# Substitutions in a helical minibinder against a DUF7336 protein

This site on the DUF7336 domain-containing protein from Actinomycetes posed a mixed chemical problem: aromatic and aliphatic side chains lay on strands bordered by acidic loops. A binder had to cover the nonpolar surface while accommodating charged groups that are costly to strip of water.

Target sequence: MEAHILWHVRHARNLDGSPTEHRDPGGELLIDDEFDDVKLIGVYSSERSAESAIARASLREGFRDEPECFYFGTYTVDEDHWTDGFVSIPAGQGD

Starting binder, 65 residues in three helices: SPYEEYILFQLFAKTYIKVDRLLKKAESKERKKILQQHMQQAIQLFQNGDIEGLRKLLKYVRDNQ

Structure prediction before any mutation:
Amino acid sequence: MEAHILWHVRHARNLDGSPTEHRDPGGELLIDDEFDDVKLIGVYSSERSAESAIARASLREGFRDEPECFYFGTYTVDEDHWTDGFVSIPAGQGD
Amino acid sequence: SPYEEYILFQLFAKTYIKVDRLLKKAESKERKKILQQHMQQAIQLFQNGDIEGLRKLLKYVRDNQ
């Protein structure tokens, strides 16, 4: 079972203010520039809900300047992300 | 600092998206497991506030598609 994580990328501009490319020739969203700005929009239970969220977000200030720059990630529900133990190192005491 | 927290989040988000993209394309259990380990590593580096660790992981993932 998977949750749908919606992201938006506002892309860096060229020094003259002109837009940079948002997608490569294969259609994948570019995120390679240090100054590209990624925002987490939300987490959704279905693809349909996430698509509705894109439609809503695309009308909002900022997002509507780059309405095509959304990415859907996936996240497995009920899966532990910390599967190893840890050892507490007294870094605050070890200054 | 708020600036370091922003940079940390940006590095994490970009790493997450890149690994997630590779996971969607992965066809073998072995490749998927390696990529899941990269995702866990990204989460741990983020939780530890390790900006340079995340920079290195992002570069490694980009270079080893």

All structures and binding outcomes here were computed predictions, not measurements. Each variant was compared with its parent, the best design at that point.

## Thr15→Gln + Arg21→Gln + Gln41→Lys

In binder helix 1, Arg21 formed a salt bridge with target Glu28 and hydrogen bonds with target Leu29 and Tyr71. Thr15 and Gln41 had no steady partners. The predicted effect was positive, and this variant became the parent. Gln21 gave up the salt bridge but kept the hydrogen bonds and lay against target Glu28 and Tyr71, suggesting that charge was unnecessary here.

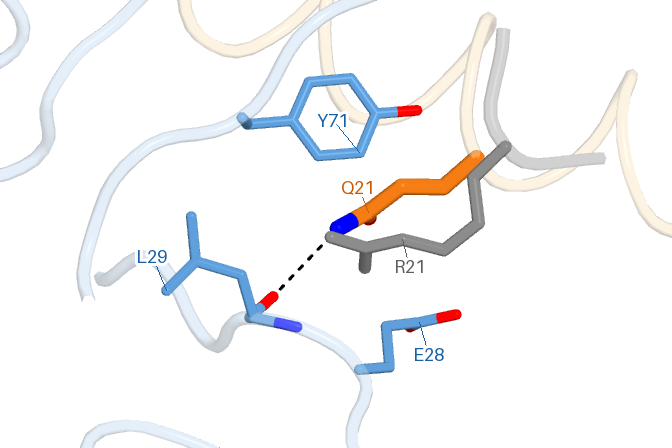
Arg21→Gln is shown with the old side chain gray, the new one orange, and target Glu28, Leu29 and Tyr71 blue. The close-ups each come from a single predicted structure, whose polar contacts are dashed; the text counts only contacts that most of the models share.

## Tyr16→Ile + Ile17→Gly + Leu58→His

Tyr16 touched target Ile5, Trp7 and Tyr75, while Ile17 covered target Trp7, Ile31 and Tyr71. Leu58, in helix 3, met target Asp33. The set was predicted to impair binding severely, leaving no reliable pose. Glycine probably removed nonpolar contact and loosened helix 1.

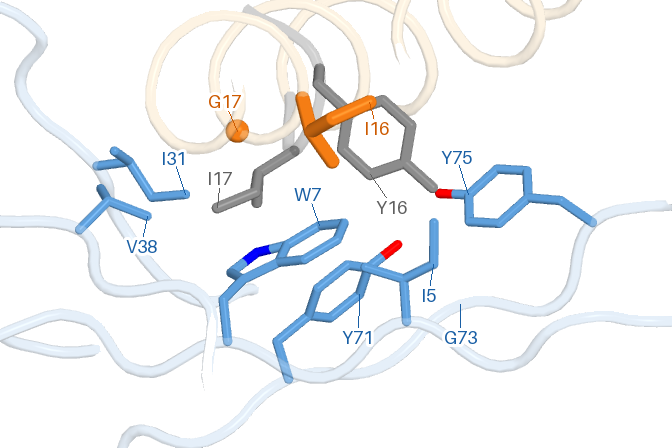
Tyr16→Ile + Ile17→Gly appear with target Ile5, Trp7, Ile31 and Tyr71.

## Gln10→Asp + Lys14→Met + Ile17→Gln

Gln10 hydrogen-bonded to target Asp37 and Val38, and Lys14 to the target backbone at Asp32, Asp33 and Asp36. Ile17 occupied the nonpolar patch. The predicted effect was strongly negative, and placement became uncertain. Plausibly, the acidic surface disfavored the added negative charge, and glutamine suited the patch poorly.

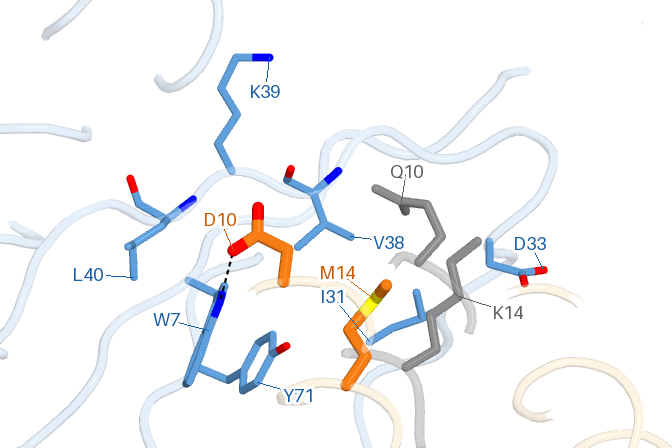
Lys14→Met + Gln10→Asp appear with target Ile31, Asp33 and Val38.

## Phe9→Met + Gln10→Glu + Lys24→Pro

Phe9 rested on target Trp7, Gln10 bonded to target Asp37, and Lys24 to target Tyr71 and Phe72. Predicted binding was greatly impaired, with no dependable complex. Proline may have distorted helix 1, and glutamate may have repelled target Asp37.

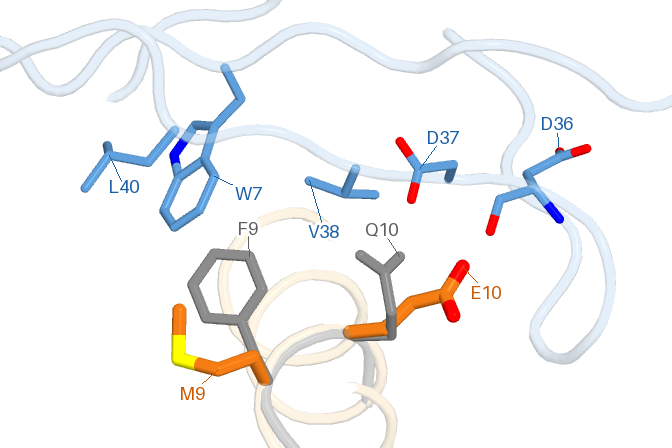
Gln10→Glu + Phe9→Met are overlaid on the parent's pose near target Trp7 and Asp37.

## Lys14→Tyr + Gln21→Asn + Lys25→Arg

Lys14 held the acidic loop's backbone, while Gln21 and Lys25 met target Glu28. The predicted effect was sharply negative, and the binder could not be placed reliably. Tyrosine likely could not replace an ammonium group that bonded to several carbonyls at once.

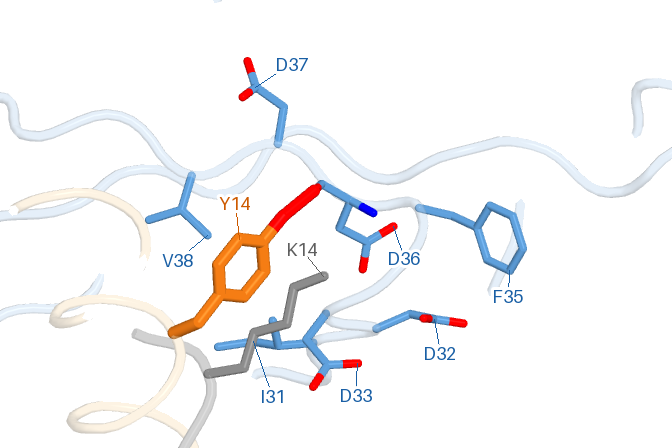
Lys14→Tyr appears with target Asp32, Asp33 and Asp36.

## Asp20→Glu + Gln21→Phe + Leu58→Met

Asp20 hydrogen-bonded to target Tyr71, Gln21 to target Leu29 and Tyr71, and Leu58 touched target Asp33. These substitutions were predicted to impair binding greatly. Glu20 bonded to target Tyr75 instead, Phe21 retained only contact with target Glu28, and Met58 kept leucine's partner. Losing the original hydrogen bonds, along with Lys25's salt bridge, probably contributed.

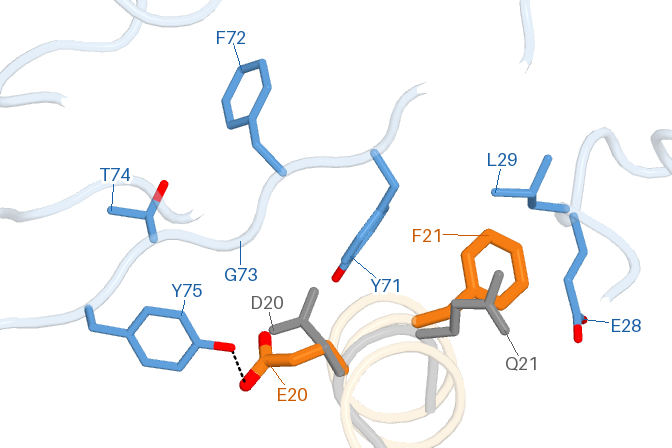
Asp20→Glu + Gln21→Phe appear with target Glu28, Tyr71 and Tyr75.

## Phe9→Tyr + Gln10→Leu + Ala13→Gly

Phe9 and Ala13 lay against target Trp7, and Gln10 bonded to target Asp37 and Val38. The predicted effect was about neutral, so the parent stayed. Tyr9 shifted to target Leu40, Leu10 kept glutamine's neighbors without hydrogen bonds, and Gly13 made little contact. Binder Phe12 reached target Trp7, perhaps compensating.

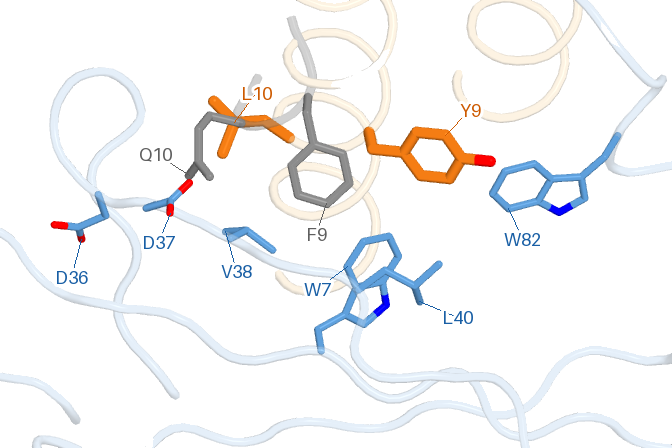
Gln10→Leu + Phe9→Tyr appear with target Trp7, Asp37, Val38 and Leu40.

## Lys14→Phe + Ile17→Tyr + Gln40→Asn

Lys14 gripped the acidic loop, Ile17 filled the nonpolar patch, and Gln40 in helix 2 grazed target His81, Trp82 and Thr83. A large negative effect was predicted, without a trustworthy pose. Phenylalanine's ring cannot donate lysine's hydrogen bonds, and tyrosine may have crowded the patch.

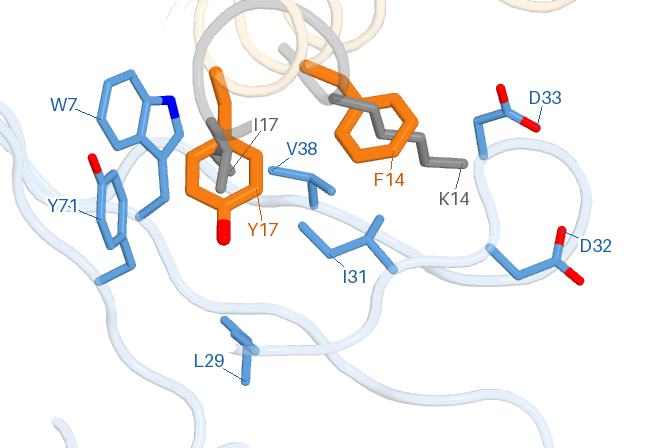
Lys14→Phe + Ile17→Tyr appear with target Trp7, Ile31, Asp33 and Tyr71.

## Lys14→Met + Tyr16→Leu + Lys18→Phe

Lys14 bonded to the loop backbone, Tyr16 covered target Ile5, Trp7 and Tyr75, and Lys18 paired with target Glu28. The variant was predicted to impair binding. Met14 kept contact with target Ile31, Asp33 and Val38 but made no hydrogen bonds, Leu16 only brushed target Trp7, and Phe18 had no steady partner. Removing two positive charges beside acidic loops was a likely cost.

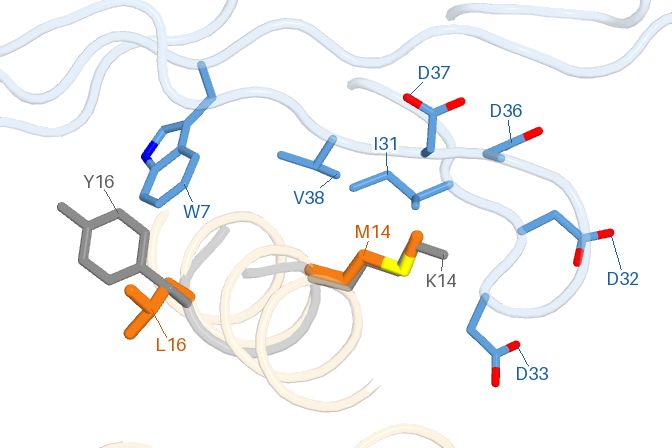
Lys14→Met + Tyr16→Leu appear with target Trp7, Ile31, Asp33 and Val38.

## Lys14→Leu + Leu58→Ile + Arg62→Leu

All three original residues touched target Asp33, with Arg62 forming a salt bridge. The predicted effect was heavily negative, and no pose was convincing. Aliphatic replacements presumably left the loop's carbonyls and carboxylate without partners.

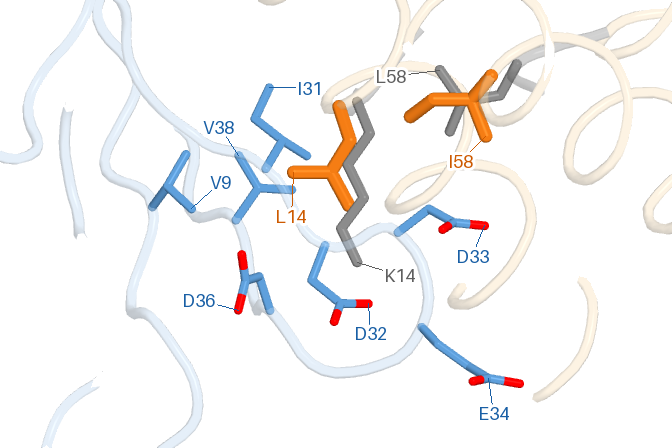
Lys14→Leu + Leu58→Ile appear with target Ile31, Asp32 and Asp33.

## Tyr6→Trp + Ala13→Val + Gln47→Thr

Tyr6 hydrogen-bonded to target Asp37, Ala13 sat against target Trp7 and Val38, and Gln47 skimmed target Trp82. Here the predicted effect was negative. Val13 kept alanine's partners and Thr47 had none, while neither Trp6 nor Gln10 bonded to target Asp37. Those losses, or crowding by valine, may explain the decline.

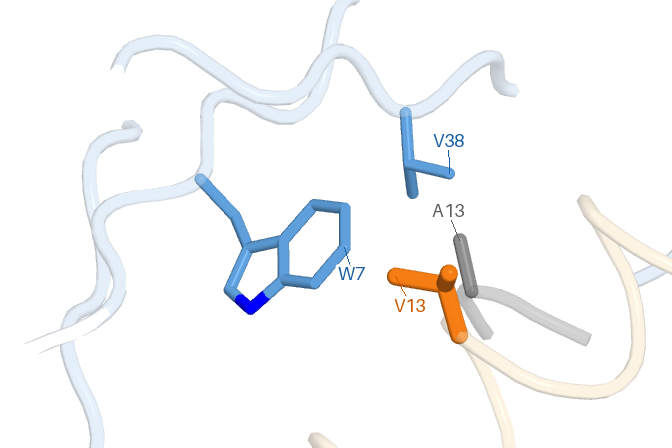
Ala13→Val appears with target Trp7 and Val38.

## Phe9→Leu + Tyr16→Arg + Gln40→Asp

Phe9 and Tyr16 both contacted target Trp7, and Gln40 lay loosely by target His81. Binding was predicted to be much impaired. Leu9 lost steady contact, Arg16 bonded to target Tyr75, and Asp40 remained peripheral. Withdrawing both rings from target Trp7 may have been costly.

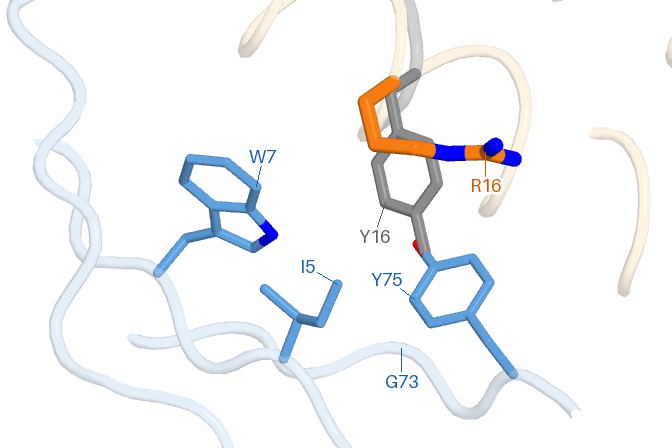
Tyr16→Arg appears with target Ile5, Trp7 and Tyr75.

## Gln10→Leu + Gln21→His + Leu58→Trp

Gln10 bonded to target Asp37, Gln21 to target Leu29, and Leu58 adjoined target Asp33. The predicted effect was strongly negative, with the pose unresolved. Since Leu10 had been tolerated in another combination, the rings at positions 21 and 58 were likelier causes.

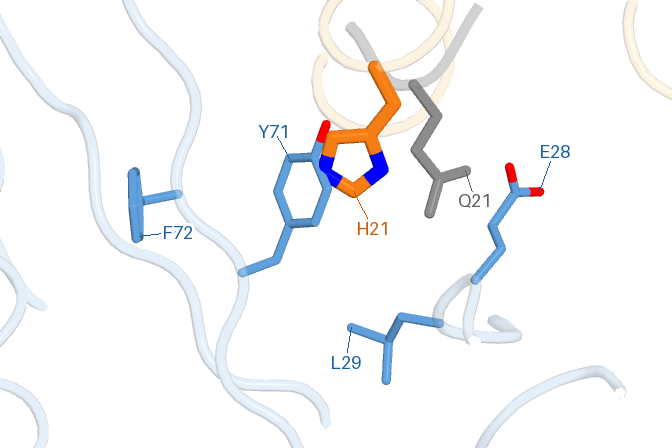
Gln21→His is overlaid on the parent's pose near target Glu28, Leu29 and Tyr71.

## Phe9→Tyr + Ile17→Leu + Lys24→Val

Phe9 and Ile17 shared target Trp7, while Lys24 hydrogen-bonded to target Tyr71 and Phe72. The combination was predicted to impair binding severely. Leu17 still covered the patch, but Tyr9 and Val24 made only glancing contacts. Losing Lys24's hydrogen bonds offered the simplest explanation, though leucine's different branching could also have mattered.

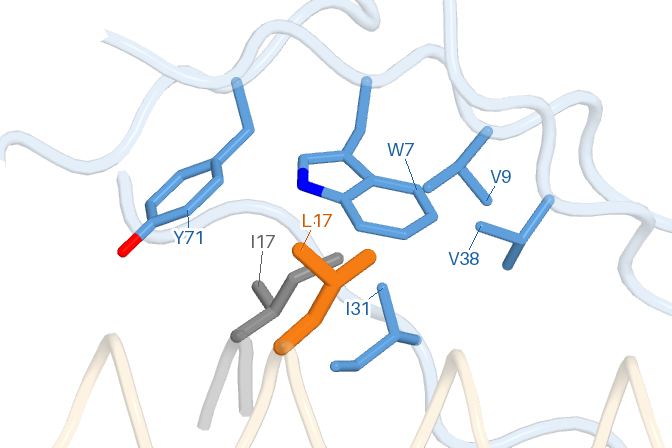
Ile17→Leu appears with target Trp7, Ile31, Val38 and Tyr71.

## Tyr16→Ser + Met39→Leu + Ile43→Met

Tyr16 lay across target Ile5, Trp7 and Tyr75, whereas Met39 and Ile43 in helix 2 lacked steady target contacts. The set was predicted to improve binding and became the parent. Ser16 and Leu39 touched the target only lightly, but Met43 reached target His81, Gln44 met target Trp82, and Asp20 met target Gly73. A smaller residue 16 may have let helix 2 settle closer, although no substitution was tested alone.

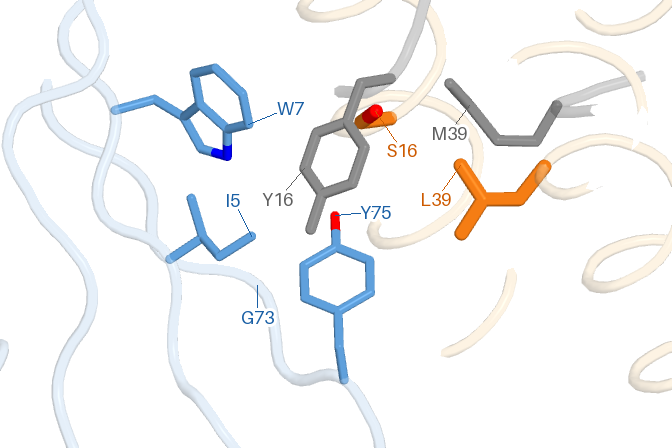
Tyr16→Ser + Met39→Leu appear with target Trp7, Gly73 and Tyr75.

## Ile7→Lys + Ser28→Ala + Gln40→Asp

Binder Ile7 and loop residue Ser28 had no steady target contacts, and Gln40 grazed target His81 and Thr83. The predicted effect was large and negative. Lys7 scarcely reached target Glu34, and Ala28 and Asp40 had no steady partners. Lys18's salt bridge and the new Asp20 and Gln44 contacts disappeared, for reasons the local contacts did not reveal.

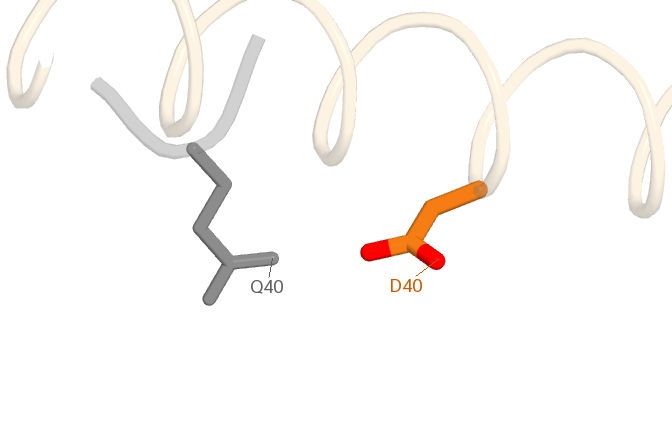
Gln40→Asp is shown with the parent overlaid on the new pose and no target residue near enough to draw.

## Ile7→Lys + Ile34→Glu + Gln40→Asp

Binder Ile7 and Ile34 lacked steady target contacts, and Gln40 again started near target His81. Predicted binding was essentially unchanged, and the parent was kept. Lys7 and Arg55 formed salt bridges with target Glu34, and Asp40 hydrogen-bonded to target His81. The contrast with the preceding variant suggested that Ser28→Ala had been harmful or that Ile34→Glu compensated for the shared substitutions.

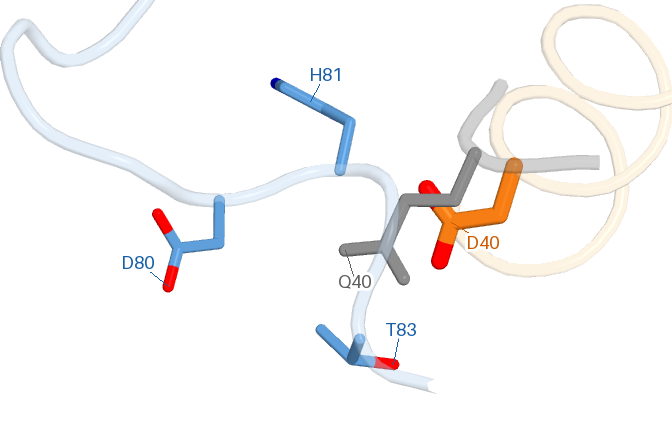
Gln40→Asp appears with target Asp80, His81 and Thr83.

## The resulting design and what the predictions favored

The best design carried Thr15→Gln + Tyr16→Ser + Arg21→Gln + Met39→Leu + Gln41→Lys + Ile43→Met. It was predicted to bind far better than the start, with a confidently modelled interface.

Final sequence: SPYEEYILFQLFAKQSIKVDQLLKKAESKERKKILQQHLQKAMQLFQNGDIEGLRKLLKYVRDNQ

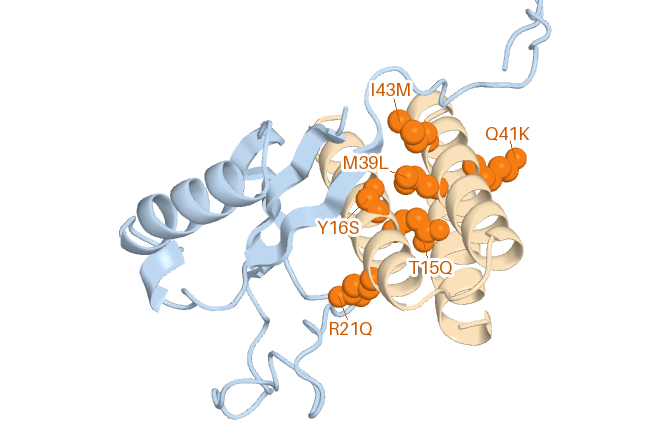
The final complex shows the target in pale blue and the binder in pale orange, with substituted side chains as orange spheres.

Because substitutions came in groups, preferences at single positions remained inferences. The predictions favored an interface carried by helix 1, with aromatic Phe9, small Ala13 and branched, nonpolar Ile17 around target Trp7. Polar residues flanked this center: Lys14 bonded to the acidic loop's backbone, Lys18 and Lys25 paired with target Glu28, and Asp20, Gln21 and Lys24 hydrogen-bonded around target Tyr71. Tyr6 and Gln10 engaged target Asp37, although Gln10 was replaceable in one combination.

On the other helices, the predictions favored Leu58 and positively charged Arg62 beside target Asp33, and flexible Met43 at target His81, together with Leu39 and a small Ser16 on helix 1. They disfavored combinations that put hydrophobic or aromatic residues at position 14, rings at 21, or proline or valine at 24, and every combination that replaced Ile17.